# Nanobody mutations against a Streptomyces thioesterase

The target was a thioesterase from an unclassified Streptomyces, possibly a single domain of it.

Target sequence: MDPQTAQKILVDNFAPWVLDLNLTVEEVGARHAVLRLPWDARLARDGGGMSGQAMMAAADTATVIAVSAARDAYGPMTTVQQSTSFQRPVVGADVLVDARVTKLGRRMAFAEITLTAEGADEPAARASTVYALLG

Starting nanobody, numbered sequentially along the chain: QVQLVESGGGLVQAGGSLRLSCAASGYTSSLRTIGWFRQAPGKEREGVAAMLLNIDIPLYADSVKGRFTISRDKGKNTVYLQMDSLKPEDTATYYCAASSTYRFKRGYDHWGQGTQVTVSS

All structures and outcomes described here were computed, and none was measured.

1. Y102F, in CDR3, made the modelled interaction weaker, so the starting design remained the parent sequence. Phe102 lay against the target's Asn22 and Thr24 as tyrosine had, but its backbone hydrogen bond to Asn22 disappeared. Phenylalanine lacks only the hydroxyl, so any effect on that bond was presumably indirect.

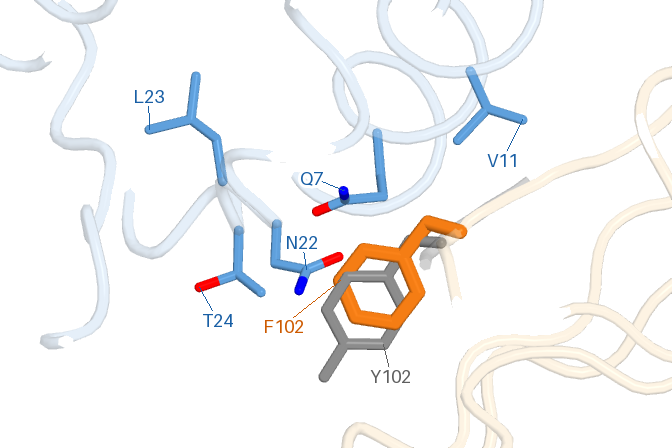
Y102F near target Val11, Asn22 and Thr24, with the old side chain gray, the new one orange and target residues blue. Each close-up shows one of several predicted models, with close polar atoms joined by dashes; the discussion ignores those that don't recur across predictions.

2. K105S, in CDR3, was predicted to stabilize the complex, and this mutant became the parent sequence. Lysine had only grazed the target's Asp12, whereas serine hydrogen-bonded to it through both backbone and side chain. A short hydroxyl side chain probably suited that carboxylate. Framework Tyr60 and Asp62 also gained a backbone hydrogen bond and a salt bridge, respectively, to target Lys8, although binder Ile57 and Thr101 lost contacts.

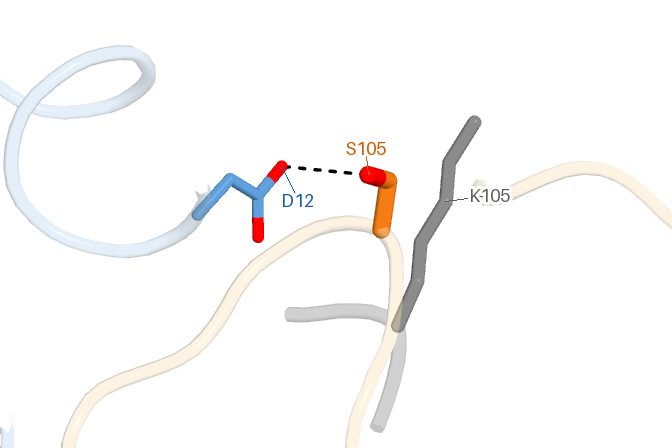
K105S beside target Asp12.

3. With S105T, computed binding went down, and serine stayed. Threonine kept the hydrogen bonds to target Asp12 and added close contact, but binder Leu59 lost target Gln7 and binder Tyr102 lost target Val11. The extra methyl group may have nudged the nanobody out of position.

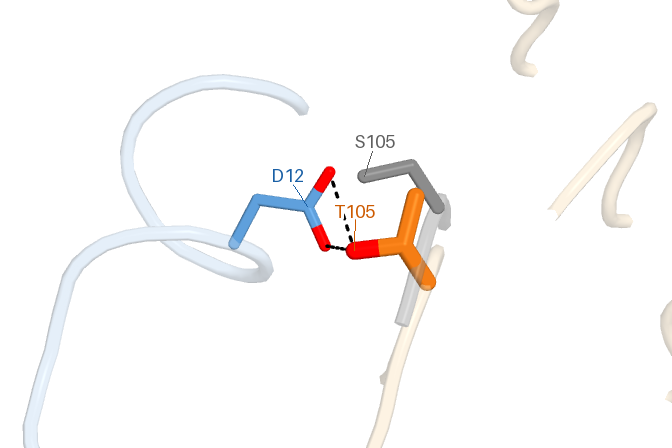
S105T beside target Asp12.

4. L59N, in CDR2, made the modelled interface deteriorate sharply and was dropped. Leucine had rested against Gln7 and Lys8 in a target helix, and the mutant could not be placed reliably. A polar amide was probably a poor partner for the hydrocarbon stretches of those side chains.

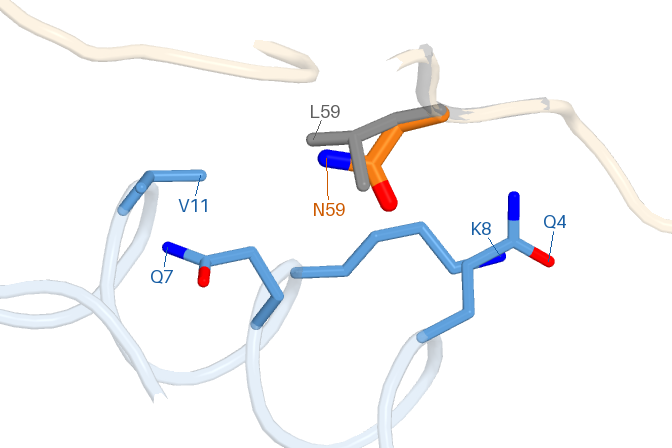
L59N laid onto the parent's pose, near target Gln4, Gln7, Lys8 and Val11.

5. Combining L52T in CDR2 with Y102W and F104E in CDR3 gave much lower predicted affinity, and none was kept. The original residues had contacted target Gln7 (Leu52), Val11, Asn22 and Thr24 (Tyr102), and Lys8 and Asp12 (Phe104). No dependable binding arrangement emerged. Glutamate near target Asp12 might have been repelled, but the cause was not isolated.

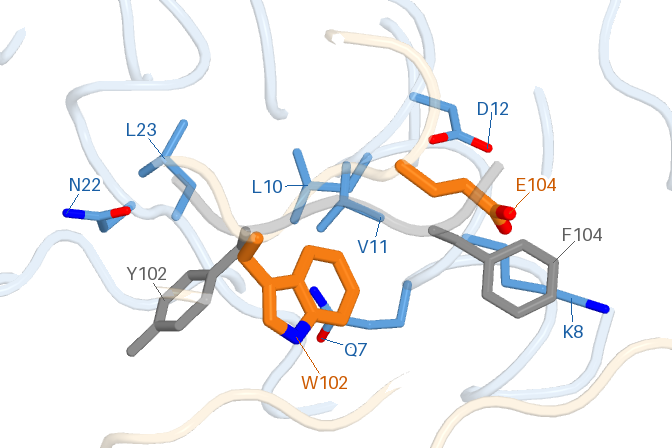
Y102W and F104E laid onto the parent's pose, near target Lys8, Val11, Asp12 and Asn22.

6. Y102I left computed binding about level and was not adopted. Isoleucine gave up target Val11 and Thr24 but made a backbone hydrogen bond to Asn22. Binder Leu59 picked up Val11, while the binder lost its salt bridge to Lys8 and backbone bonds to Asp12. Gains and losses apparently balanced.

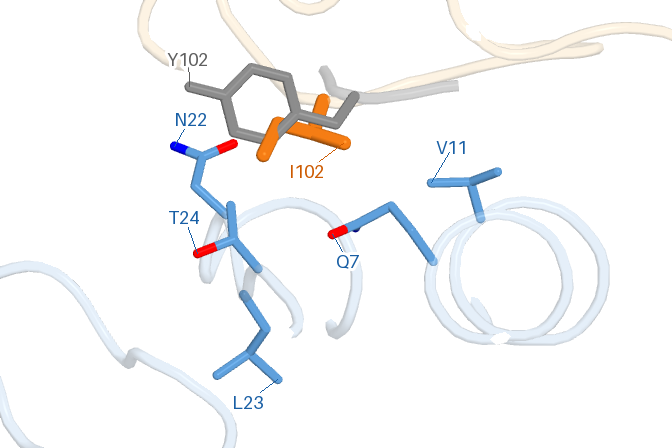
Y102I near target Val11, Asn22 and Thr24.

7. Predicted affinity hardly moved with P58Q in CDR2, so proline stayed. A marginal contact with target Gln4 became a backbone hydrogen bond, but framework Lys65 approached target Lys8. Repulsion between these positive charges may have cancelled the gain.

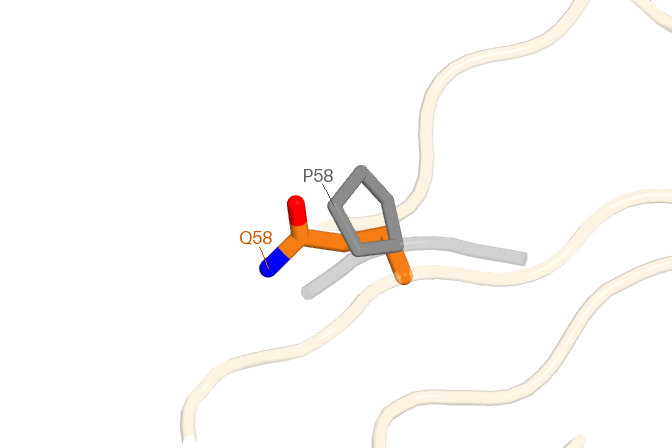
P58Q, with no target residue near enough to be drawn.

8. R32S in CDR1, with Y102W and R106E in CDR3, left the modelled interaction essentially unchanged, and the parent sequence stood. Ser32 lost arginine's faint contact with target Asn22, Trp102 held Val11 and Asn22 but not Thr24, and Glu106 lacked arginine's hydrogen bond to the Asp12 backbone. New target contacts from binder Ile57 and Tyr60 may have compensated. Tryptophan could evidently be accommodated in this combination.

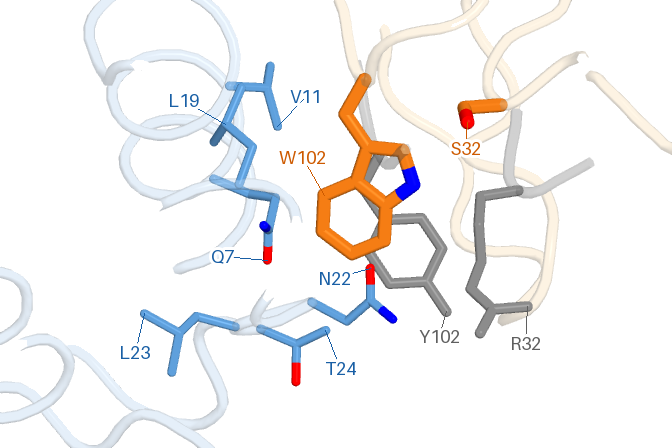
Y102W and R32S near target Val11, Leu19, Asn22 and Thr24.

9. The pair S105D and R106K was predicted to destabilize the complex and was discarded. Asp105 replaced serine's hydrogen bonds with a negative charge close to target Asp12, while Lys106 lost arginine's bond to that residue's backbone. The salt bridge to target Lys8 also broke. Charge repulsion was a plausible cause, though the mutations were not separated.

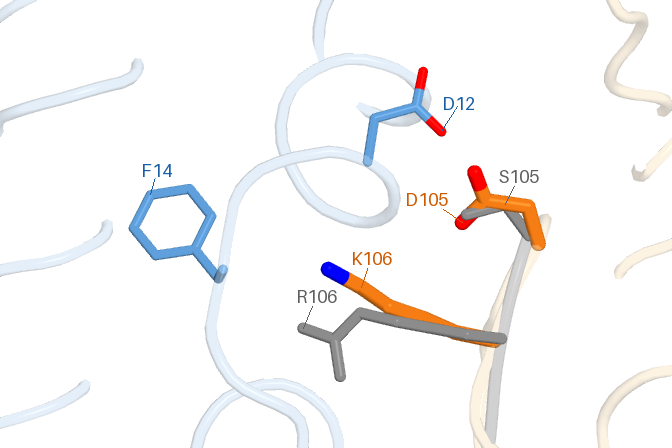
S105D and R106K near target Asp12 and Phe14, with the old binder laid onto the new pose.

10. R32Q made no appreciable difference to the modelled interface and was not retained. Both side chains merely brushed target Asn22, suggesting that this position contributed little.

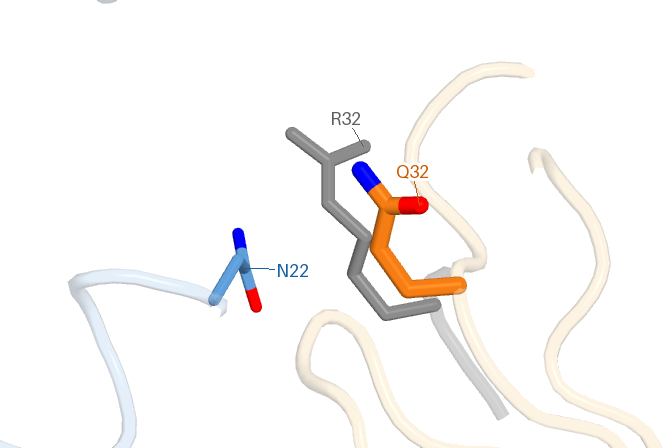
R32Q near target Asn22.

11. Computed binding went up with T101H, Y102V and R106K, all in CDR3, giving a new parent sequence. His101 kept threonine's contact with target Asp20 and added Asn22. Val102 traded target Val11 and Thr24 for a backbone hydrogen bond to Asn22, and Lys106 no longer held Asp12. Binder Arg103 gained a hydrogen bond to the target's Leu19 backbone, while bonds to Lys8 and Asp12 were lost. The grip seemed to move toward the target's Asn22 loop, but no single mutation could be credited.

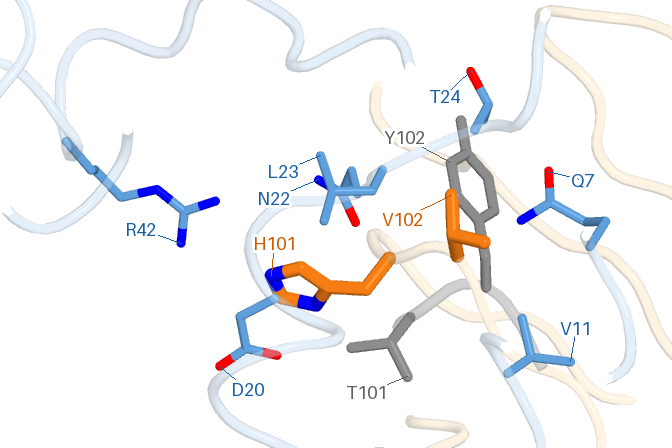
T101H and Y102V near target Val11, Asp20, Asn22 and Thr24.

12. H101I together with V102Y made the modelled interaction stronger, and both were carried forward. The nanobody shifted, with Ile101 meeting target Pro16 instead of Asp20 and Asn22. Tyr102 lay against target Val11 and Leu19 and hydrogen-bonded to Asn22, and binder Asp62 regained its salt bridge to Lys8. Better coverage of the target's nonpolar residues probably helped.

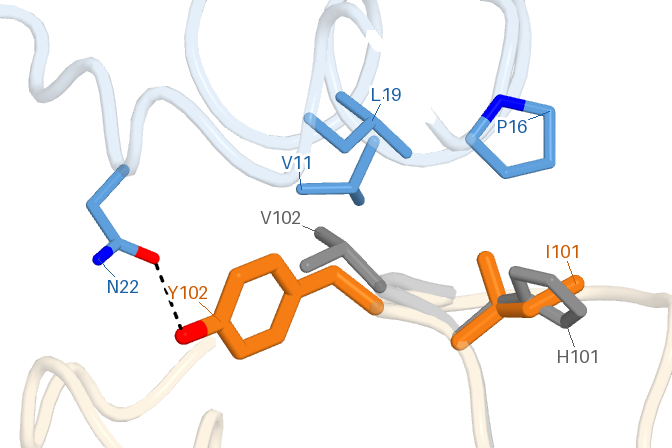
H101I and V102Y near target Val11, Pro16, Leu19 and Asn22, with the old binder laid onto the new pose.

13. The modelled interface improved with Y102Q, which entered the parent sequence. Glutamine kept tyrosine's contacts with target Val11 and Leu19 and its hydrogen bond to Asn22. The contacts therefore did not explain the gain, although a slimmer, flexible amide may have fitted more easily.

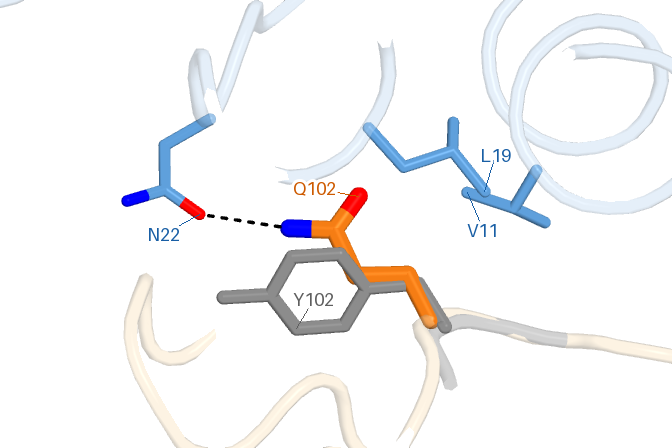
Y102Q near target Val11, Leu19 and Asn22.

14. After P58A, predicted affinity was much the same, and proline was again retained. Alanine, like proline, only skimmed target Gln4, so the ring seemed unimportant to the interface.

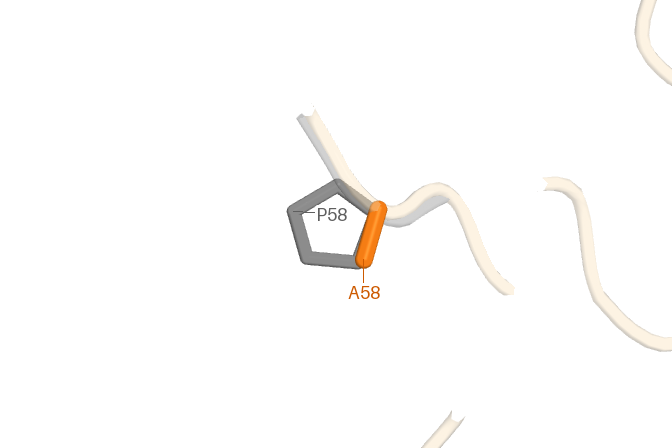
P58A, with no target residue within drawing range.

15. L59F, F104L and S105E together sent computed binding steeply down, leaving the parent sequence in place. Phe59 kept leucine's contacts with target Gln4, Gln7 and Lys8, and Leu104 kept phenylalanine's and added Val11. Glu105 formed a salt bridge with target Lys8 but sat near the like-charged Asp12, without serine's hydrogen bonds. Framework Tyr60 and Asp62 lost their bonds to the target. Glutamate may have both repelled Asp12 and competed for Lys8, though it was not tested alone.

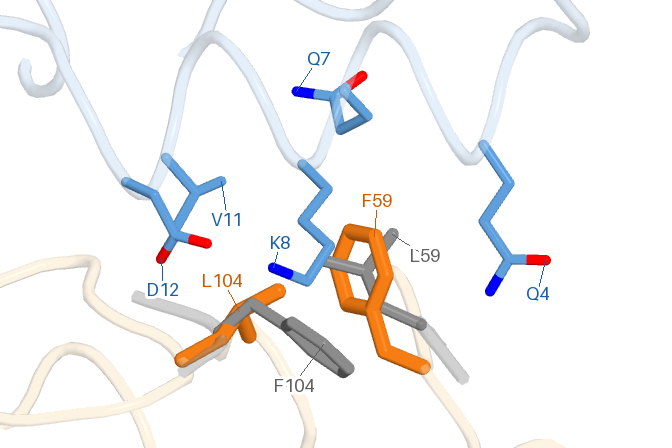
L59F and F104L near target Gln4, Gln7, Lys8, Val11 and Asp12.

The best design was mutant 13, which differed from the start by T101I, Y102Q, K105S and R106K. Its predicted affinity was far higher, and its interface was modelled with confidence.

Final sequence: QVQLVESGGGLVQAGGSLRLSCAASGYTSSLRTIGWFRQAPGKEREGVAAMLLNIDIPLYADSVKGRFTISRDKGKNTVYLQMDSLKPEDTATYYCAASSIQRFSKGYDHWGQGTQVTVSS

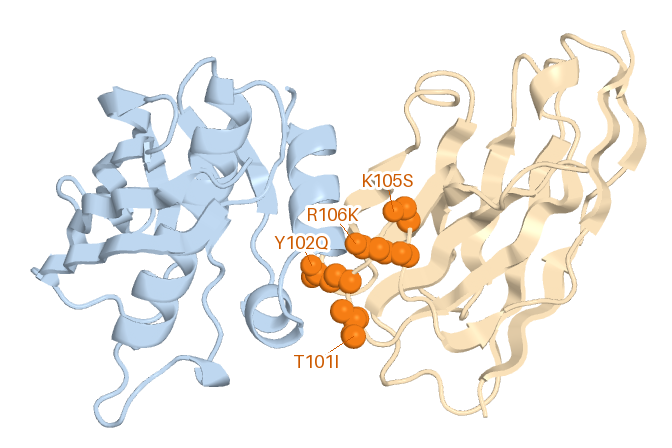
The final complex, with the target pale blue, the binder pale orange and side chains that differ from the start as orange spheres.

The predictions favored a binder that gripped both the target helix bearing Lys8 and Asp12 and the nearby stretch from Pro16 to Thr24. Along the helix, they favored nonpolar Leu59 against Gln4, Gln7 and Lys8, and a small serine at binder position 105 hydrogen-bonded to Asp12. Binder Phe104 and Lys106 also held Asp12, while Tyr60 and Asp62 secured Lys8, although alternatives at those framework positions were not tried.

On the neighboring stretch, the preferred design placed hydrophobic Ile101 against target Pro16, and Ile55 and Ile57 against Thr24. Binder position 102 accepted varied side chains but did best in the final pose with glutamine, which covered target Val11 and Leu19 while hydrogen-bonding to Asn22. Binder positions 32 and 58 mattered little. The predictions argued against asparagine at 59, even modest extra bulk at 105 and, less conclusively, acidic side chains at 104 or 105 beside target Asp12.